# Mutating an antibody Fv against a DUF6922 domain-containing protein

The target, a DUF6922 domain-containing protein from Bacillota: MKKTIPERFKIYFWDVNIDEIDLEKHKRFVIERILNYGDHQALFWLKENYDETMIKEAVKKSRNLTRKTARFWQAYFNLSEEEMRCFTKF

The starting antibody Fv: VH: EVQLVESGGGLVQPGGSLRLSCAASEIIHNNPDSRWVRQAPGKGLEWVSDIDIDGEIHYADSVKGRFSISRDNSKNTMYLQMSDLRAEDTAVYYCARQRETIDGPEFVWGQGTTVTVSS VL: DIQMTQSPASLSASVGDRVTISCQASQDIRDDLNWYQHKPGRAPKLLIFDADNLHTGVPSRFSGSGSGTHFTLTISSLQPEDIATYYCLQDHIYPYTFGGGTKVEIK

Folding the sequences together gives this model.
Amino acid sequence: MKKTIPERFKIYFWDVNIDEIDLEKHKRFVIERILNYGDHQALFWLKENYDETMIKEAVKKSRNLTRKTARFWQAYFNLSEEEMRCFTKF
Amino acid sequence: EVQLVESGGGLVQPGGSLRLSCAASEIIHNNPDSRWVRQAPGKGLEWVSDIDIDGEIHYADSVKGRFSISRDNSKNTMYLQMSDLRAEDTAVYYCARQRETIDGPEFVWGQGTTVTVSS
Amino acid sequence: DIQMTQSPASLSASVGDRVTISCQASQDIRDDLNWYQHKPGRAPKLLIFDADNLHTGVPSRFSGSGSGTHFTLTISSLQPEDIATYYCLQDHIYPYTFGGGTKVEIK
Repeated sequence: MKKTIPERFKIYFWDVNIDEIDLEKHKRFVIERILNYGDHQALFWLKENYDETMIKEAVKKSRNLTRKTARFWQAYFNLSEEEMRCFTKF
Repeated sequence: EVQLVESGGGLVQPGGSLRLSCAASEIIHNNPDSRWVRQAPGKGLEWVSDIDIDGEIHYADSVKGRFSISRDNSKNTMYLQMSDLRAEDTAVYYCARQRETIDGPEFVWGQGTTVTVSS
Repeated sequence: DIQMTQSPASLSASVGDRVTISCQASQDIRDDLNWYQHKPGRAPKLLIFDADNLHTGVPSRFSGSGSGTHFTLTISSLQPEDIATYYCLQDHIYPYTFGGGTKVEIK
């Protein structure tokens, strides 16, 4: 059964056609969006749908994390600033 | 689909001021990186200024202290206030804004506005 | 500031030729290197981001490689519409800097 983004989280995807999102193909986009803007219920859903390795890679490779988001996930995954792409512009 | 339109270019005397505008055709949420790039006649591209997702601002050394970038999200518009203009500021000025897409980051560019600094 | 040195400054090639443009950074910029195509009277167009990622809608004949200080843009089979000036841009550390450009022409 193909999973879709729950209705209650569609507010985080305001700028795209939600029906075009494939949770496997577009995983980086979904993860980054929820990391930046999601509430704790959205984060719980994210962890149910993507393993921690996938989430950690998104944290390391994203250039679009806010400073607050970047610092939180840096601490959560115990990452150095050099391991995270977004710190180049801080 | 987002389109950017620059305006505010023109002829100005050395020491003068101009305000460039960069209007987006659609609301761009989440305050993505926004950028000014310029090209002087016969020269290459030069990065001028950014305002990032957190609202932090950066300038090229050649314009620091004379140019001010800002944005007004209620008007979907970014600005470049230029002061103490010099002949070397003569260029086509392009604005650009980054947006996220399901297929990755996308930069949207305007078609440019020309600034000429001459007596 | 990080200086970006492009080579060659210009080149001519035949349709179908493989073209390689290089970009050298004055210090390690990891993979924070982007390639732009710029045609007169047109806006710059992003081709490659983060060294080797093809931007959406860009033909697959374009590719990027490199990390650290040395980067390349390759056009596997030059087409007439590829006549342009190509620029690298580092977005590793502010102030961001472009290379001097490489003008590509058809023989």

Numbering runs sequentially along each chain. Binder residues are marked heavy or light, and all others belong to the target.

The site combines basic residues, including Arg63, Arg67, Arg85 and Lys89, with a largely nonpolar patch around Val16, Ile21, His26 and Phe29. Heavy CDR-H3 reaches that patch, CDR-H1 lies against Trp14 and Tyr37, and CDR-H2 meets Thr66 and Arg67. The light chain faces Arg63 and the stretch from Glu82 to Lys89.

All structures and binding outcomes here are computed predictions, not measurements. Each variant is built on and compared with the incumbent, the best design so far.

## Heavy E100D

Does heavy E100D reduce binding to the target?

Prediction: No, binding holds. In CDR-H3, heavy Glu100 packs on Phe29 and forms a salt bridge with Arg33, but sits near the like-charged Glu32. The shorter Asp keeps the bridge while leaving both other neighbours, so lost packing may offset reduced repulsion. The incumbent stays.

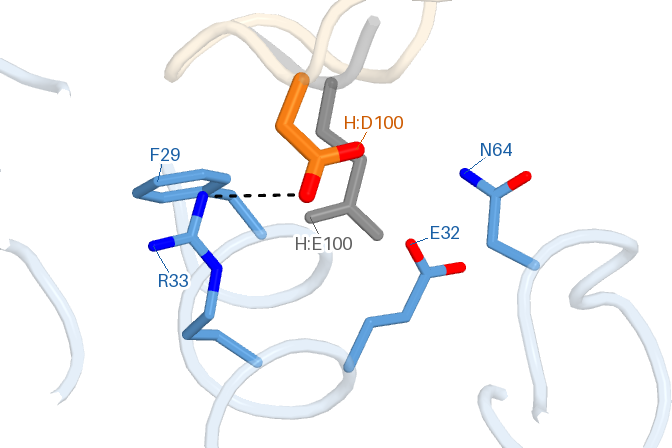
Heavy E100D beside Phe29, Glu32, Arg33 and Asn64, with the old side chain gray, the new one orange and target residues blue. Each close-up shows one of several predicted models, with close polar atoms joined by dashes; the text follows the consensus of the predictions, so the two can differ.

## Light D32Y + D91L

Should light D32Y + D91L be considered a gain-of-binding variant?

Prediction: No, it loses binding. Light Asp32 in CDR-L1 pairs with Arg63 and Arg85, while light Asp91 in CDR-L3 pairs with Arg63. The new Tyr only packs on Arg85, and the Leu merely grazes the arginines. Heavy-chain salt bridges to Arg67 also rearrange. Stripping negative charge from this basic surface is the likely cost, though neither mutation is isolated. Both are dropped.

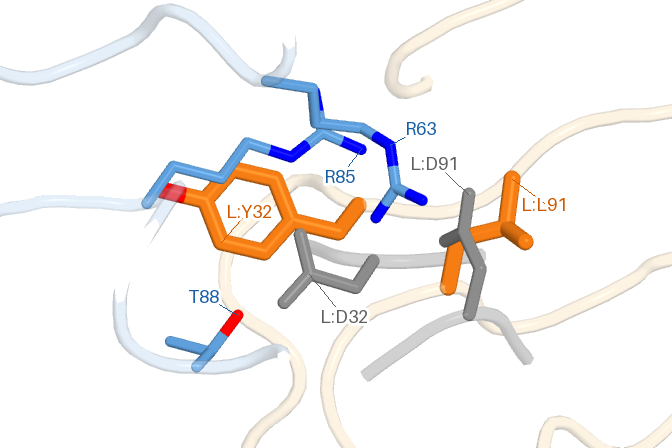
Light D32Y + D91L with target Arg63, Arg85 and Thr88.

## Heavy I102P

Does heavy I102P improve binding to the target?

Prediction: Yes. Heavy Ile102 in CDR-H3 packs against Val16, Glu20, Ile21, His26 and Phe29. Pro keeps these partners except the charged Glu20, and heavy Glu100 now rests on Asn64. The compact ring may fit the patch better, and it may also steady the loop by restricting the backbone. This variant becomes the incumbent.

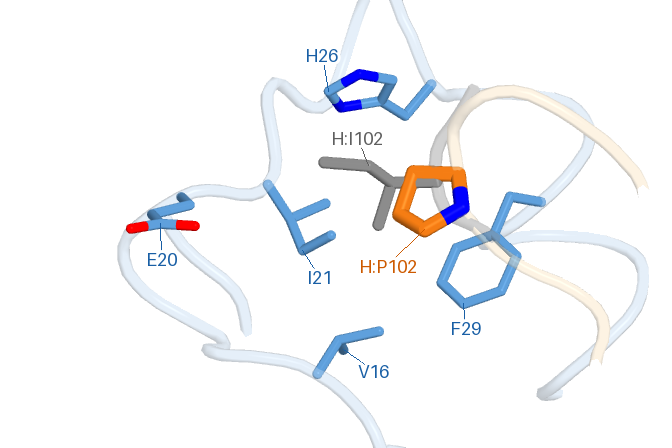
Heavy I102P among target Val16, Glu20, Ile21, His26 and Phe29.

## Heavy R99K + light D91Y

Would heavy R99K + light D91Y likely compromise the hold on the target?

Prediction: Unlikely; the hold probably stays the same. Heavy Arg99 in CDR-H3 hydrogen-bonds to the backbone of Asp15, whereas Lys finds no lasting partner. Light Tyr91 gives up the salt bridge to Arg63 but retains the packing and backbone hydrogen bond there. The charge at light 91 therefore seems dispensable in this setting. Neither mutation is kept.

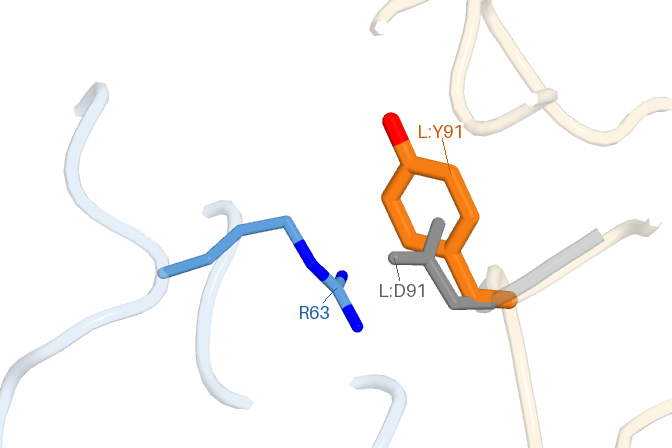
Light D91Y next to target Arg63.

## Heavy I53W

Does heavy I53W reduce binding to the target?

Prediction: Yes, it reduces it. Heavy Ile53 in CDR-H2 packs on Thr66, and Trp extends that contact to Leu65. However, neighbouring heavy Asp54 loses its packing on Thr66 and Arg67 and its hydrogen bond to the Arg67 backbone. The bulky ring probably displaces its neighbour, a cost that new salt bridges elsewhere do not repay. Ile stays.

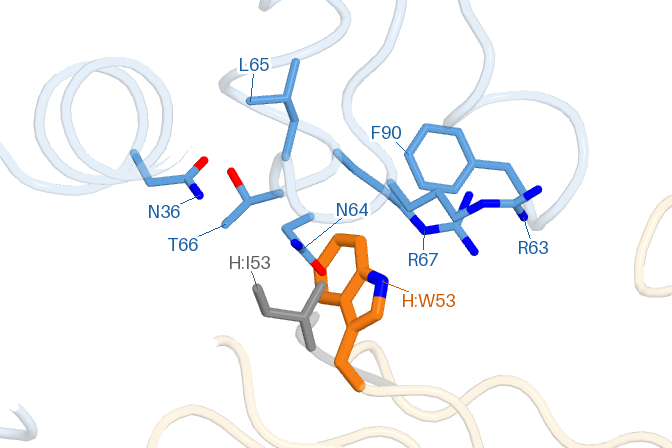
Heavy I53W near target Leu65, Thr66 and Arg67.

## Light R30Y

Should light R30Y be considered a gain-of-binding variant?

Prediction: No, binding is neutral. In the incumbent, light Arg30 in CDR-L1 packs on Arg85 and hydrogen-bonds to its backbone and to Thr88. Tyr makes no persistent contact. Those interactions apparently contribute little, perhaps because they place one positive charge near another. The incumbent is unchanged.

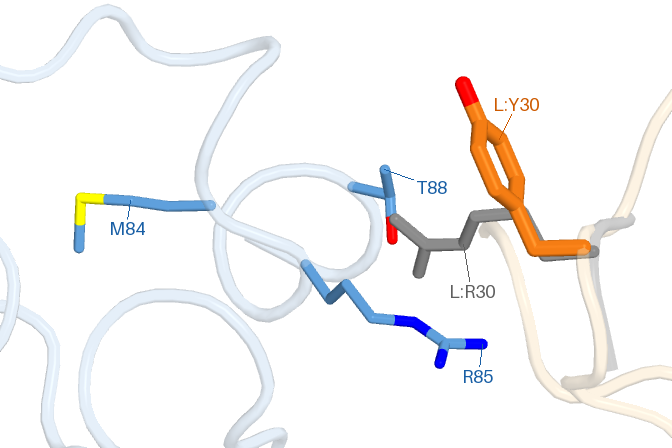
Light R30Y with target Met84, Arg85 and Thr88.

## Light D50N

Does light D50N improve binding to the target?

Prediction: No, it is roughly neutral. Light Asp50 in CDR-L2 forms a salt bridge with Arg85, while the uncharged Asn only brushes Arg63 and Arg85. Other light-chain acids nearby may make this bridge redundant. Asp is retained.

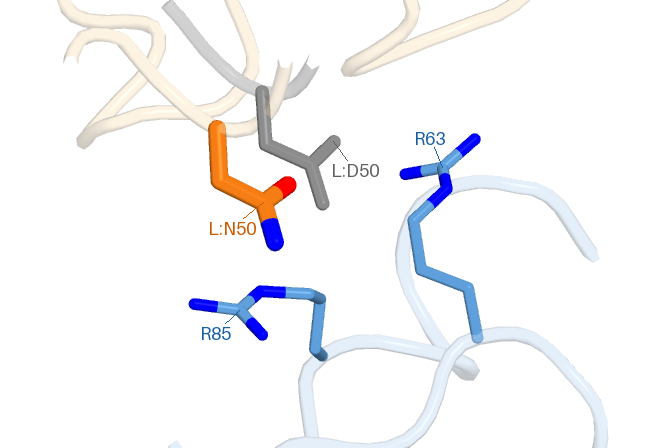
Light D50N near target Arg63 and Arg85.

## Heavy N30T + light Y96N

Would heavy N30T + light Y96N likely compromise the hold on the target?

Prediction: Yes, it probably would. At heavy 30 in CDR-H1, Thr packs on Trp14 and Tyr37 just as Asn does. Light Tyr96 in CDR-L3 only skims Lys89, and Asn loses that touch. Light Asp91 also loses its backbone hydrogen bond to Arg63. The large ring may help support CDR-L3, but the contacts do not settle which mutation is responsible. Both are discarded.

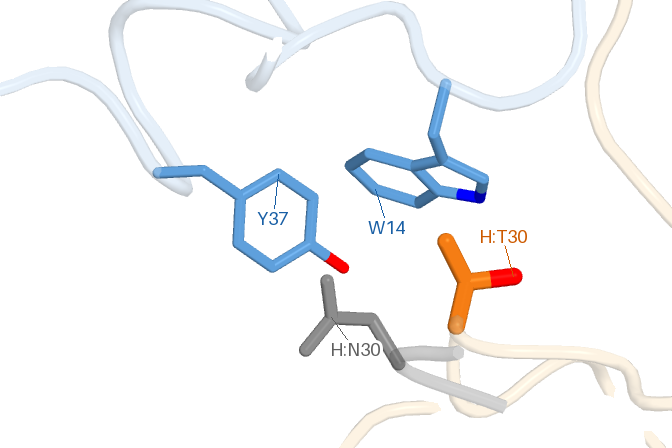
Heavy N30T against target Trp14 and Tyr37.

## Heavy P102L

Does heavy P102L reduce binding to the target?

Prediction: Yes, binding falls. Like Pro, Leu packs on Val16, His26 and Phe29, but it trades Ile21 for Glu20, and heavy Glu100 no longer packs on Asn64. Both Ile and Leu reach Glu20 and both fare worse than Pro, suggesting that compact shape or backbone restraint matters more than greasy bulk. Pro remains.

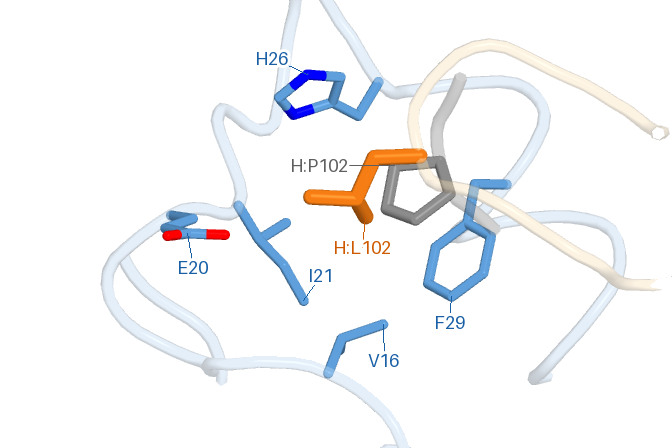
Heavy P102L among target Val16, Glu20, Ile21, His26 and Phe29.

## Heavy E100D + light H92Y

Should heavy E100D + light H92Y be considered a gain-of-binding variant?

Prediction: Yes, it gains binding. Heavy Asp100 keeps Glu's hydrogen bond to Asn64 and remains near Glu32. It adds a salt bridge with Arg28, packing on Phe29 and a backbone hydrogen bond to Arg33. In CDR-L3, light Tyr92 repeats His's packing and backbone hydrogen bond with Thr88.

The new contacts belong to Asp, yet E100D alone is neutral in the starting design. The gain could reflect the Tyr, the Pro now at heavy 102, or their combination with Asp. Both mutations enter the incumbent.

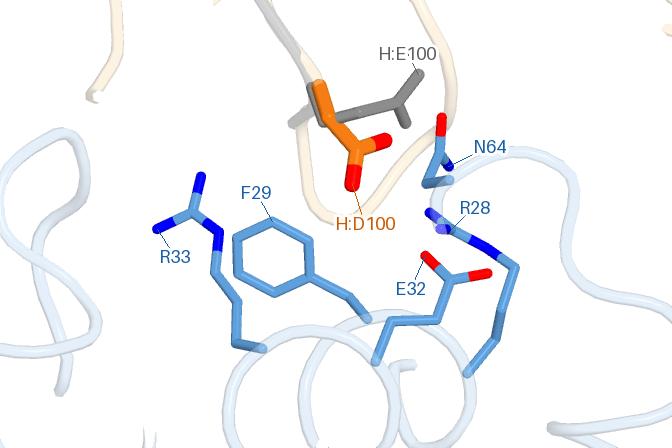
Heavy E100D with target Arg28, Phe29, Glu32, Arg33 and Asn64.

## Heavy Q98N + G104Q

Does heavy Q98N + G104Q improve binding to the target?

Prediction: No, it changes little. Both positions lie in CDR-H3. Heavy 98 only grazes Asn64 as either Gln or Asn, and heavy 104 only grazes Arg28 as either Gly or Gln. Neither neutral amide finds a firm partner, which fits the flat result. The incumbent stands.

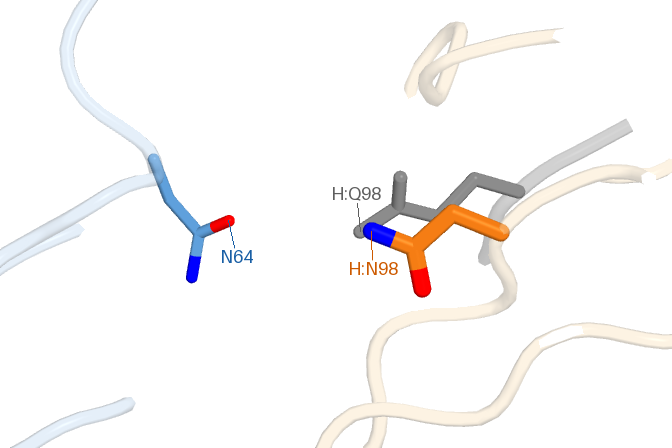
Heavy Q98N beside target Asn64.

## Heavy P102L + light R30N

Would heavy P102L + light R30N likely compromise the hold on the target?

Prediction: Yes, the hold likely weakens. Heavy Leu102 again reaches Glu20, and heavy Asp103 loses a hydrogen bond to His26. Light Asn30 gives up Arg's contacts with Arg85, along with its closeness to like charges, and light Asp31 loses its bridge to Arg85. Because P102L is unfavourable alone, it is the likelier cause. Neither mutation goes forward.

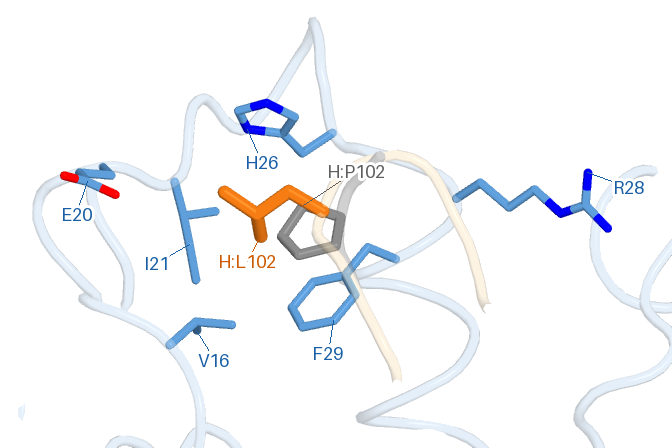
Heavy P102L near target Val16, Glu20, His26 and Phe29.

## Heavy G104S + light D32N

Does heavy G104S + light D32N reduce binding to the target?

Prediction: Yes, it reduces it. Heavy Ser104, like Gly, hardly reaches Arg28. Light Asn32 replaces Asp's salt bridges to Arg63 and Arg85 with a hydrogen bond to Arg63, and new heavy-chain bridges to Lys25 and Lys89 do not compensate. Since Asn is close to Asp in shape, charge looks important here, although an effect of Ser on the loop cannot be excluded. Both are dropped.

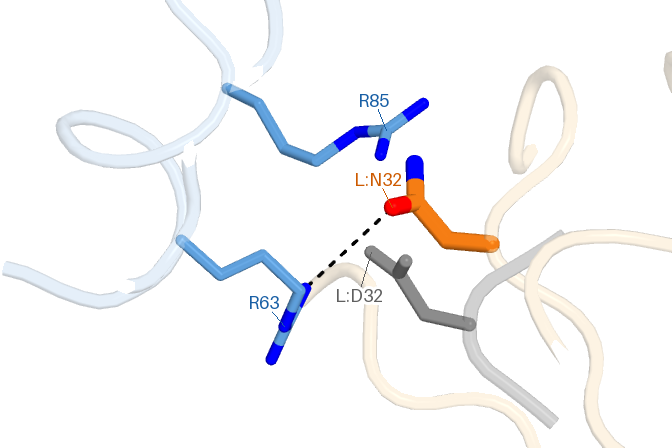
Light D32N with target Arg63 and Arg85.

## Heavy Q98E + light D31E

Should heavy Q98E + light D31E be considered a gain-of-binding variant?

Prediction: Yes, binding increases. Where heavy Gln98 skims Asn64, Glu forms a salt bridge with Arg63, which heavy Asp33 now also engages. Heavy Ile53 gains packing on Asn64, and heavy Pro102 regains Ile21. In CDR-L1, light Glu31 loses Asp's bridge to Arg85 and finds no replacement. Extra negative charge at Arg63 is a plausible explanation, but neither mutation is tested alone. This pair joins the incumbent.

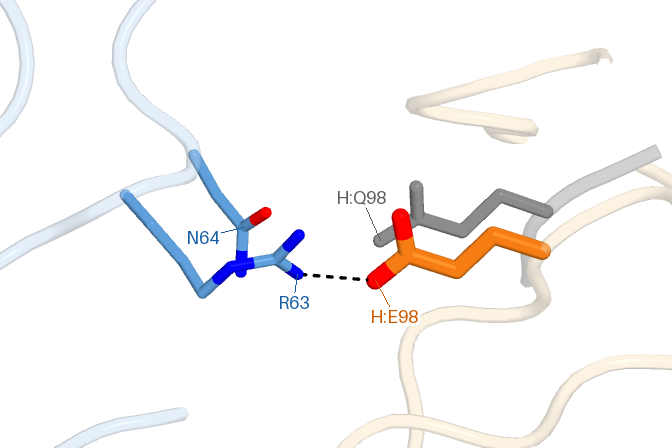
Heavy Q98E beside target Arg63 and Asn64.

## Light R30N

Does light R30N improve binding to the target?

Prediction: No, it is about even. Light Arg30 now hydrogen-bonds to the backbone of Glu82, and Asn makes no stable contact. As with Tyr, the loss barely registers, which supports heavy Leu102 as the liability in the earlier pairing. Arg stays.

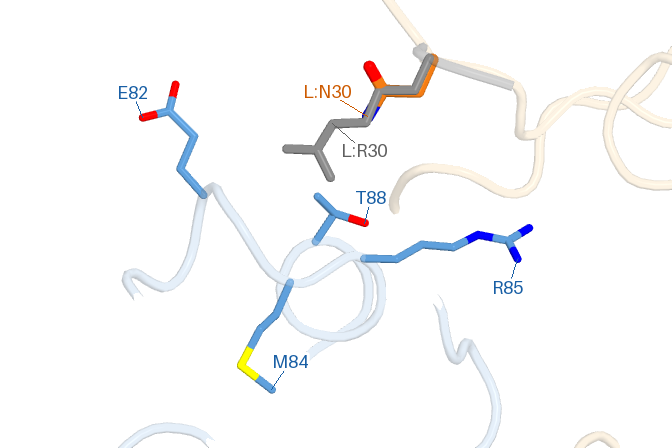
Light R30N near target Glu82, Met84, Arg85 and Thr88.

## Heavy D33E

Would heavy D33E likely compromise the hold on the target?

Prediction: Unlikely; the hold is expected to be much the same. Heavy Asp33 in CDR-H1 forms a salt bridge with Arg63 that the longer Glu does not maintain. Other acids around that arginine may cover the loss. The incumbent is kept.

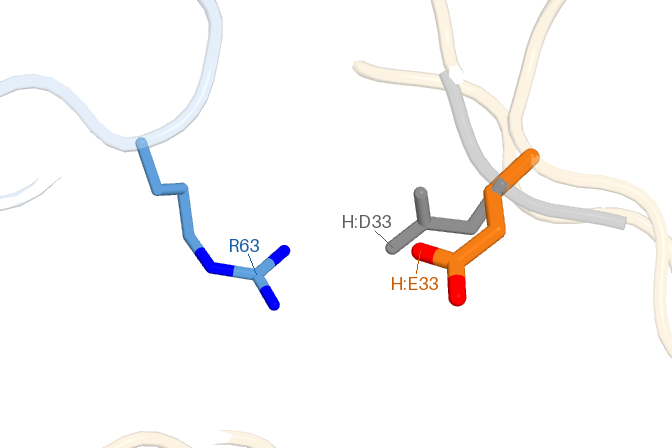
Heavy D33E next to target Arg63.

## What this target wants from a binder

The best design carries heavy Q98E + E100D + I102P and light D31E + H92Y. It is predicted to bind far better than the start, with a confidently modelled interface.

Its sequence: VH: EVQLVESGGGLVQPGGSLRLSCAASEIIHNNPDSRWVRQAPGKGLEWVSDIDIDGEIHYADSVKGRFSISRDNSKNTMYLQMSDLRAEDTAVYYCARERDTPDGPEFVWGQGTTVTVSS VL: DIQMTQSPASLSASVGDRVTISCQASQDIREDLNWYQHKPGRAPKLLIFDADNLHTGVPSRFSGSGSGTHFTLTISSLQPEDIATYYCLQDYIYPYTFGGGTKVEIK

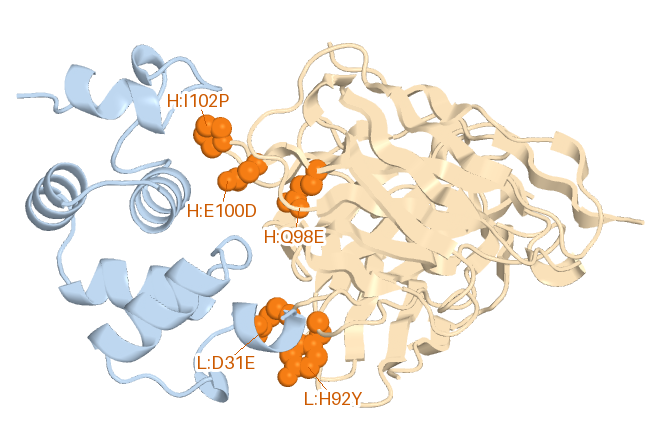
The final complex, with the target pale blue, the binder pale orange and side chains that differ from the start as orange spheres.

The predictions favour acidic side chains facing the target's basic residues. Heavy Glu98, heavy Asp33 and light Asp91 meet Arg63, heavy Asp52 and Asp54 meet Arg67, and light Asp32 meets Arg85 and Lys89. These bridges appear unequal. Both variants that remove the charge at light 32 fare worse, albeit with companion mutations, whereas bridges from light 50, light 91 and heavy 33 can be lost at little predicted cost.

Elsewhere, the predictions favour fit over bulk: Pro at heavy 102 against Val16, Ile21, His26 and Phe29, and Ile at heavy 53 beside Thr66. Heavy Asp100 on Phe29 and light Tyr92 on Thr88 are supported as a pair. Heavy His29 and Asn30 cover Trp14, while light 30 tolerates both replacements tried.

The changes to avoid, on these predictions, are Leu or Ile at heavy 102, Trp at heavy 53, heavy N30T together with light Y96N and, probably, an uncharged residue at light 32.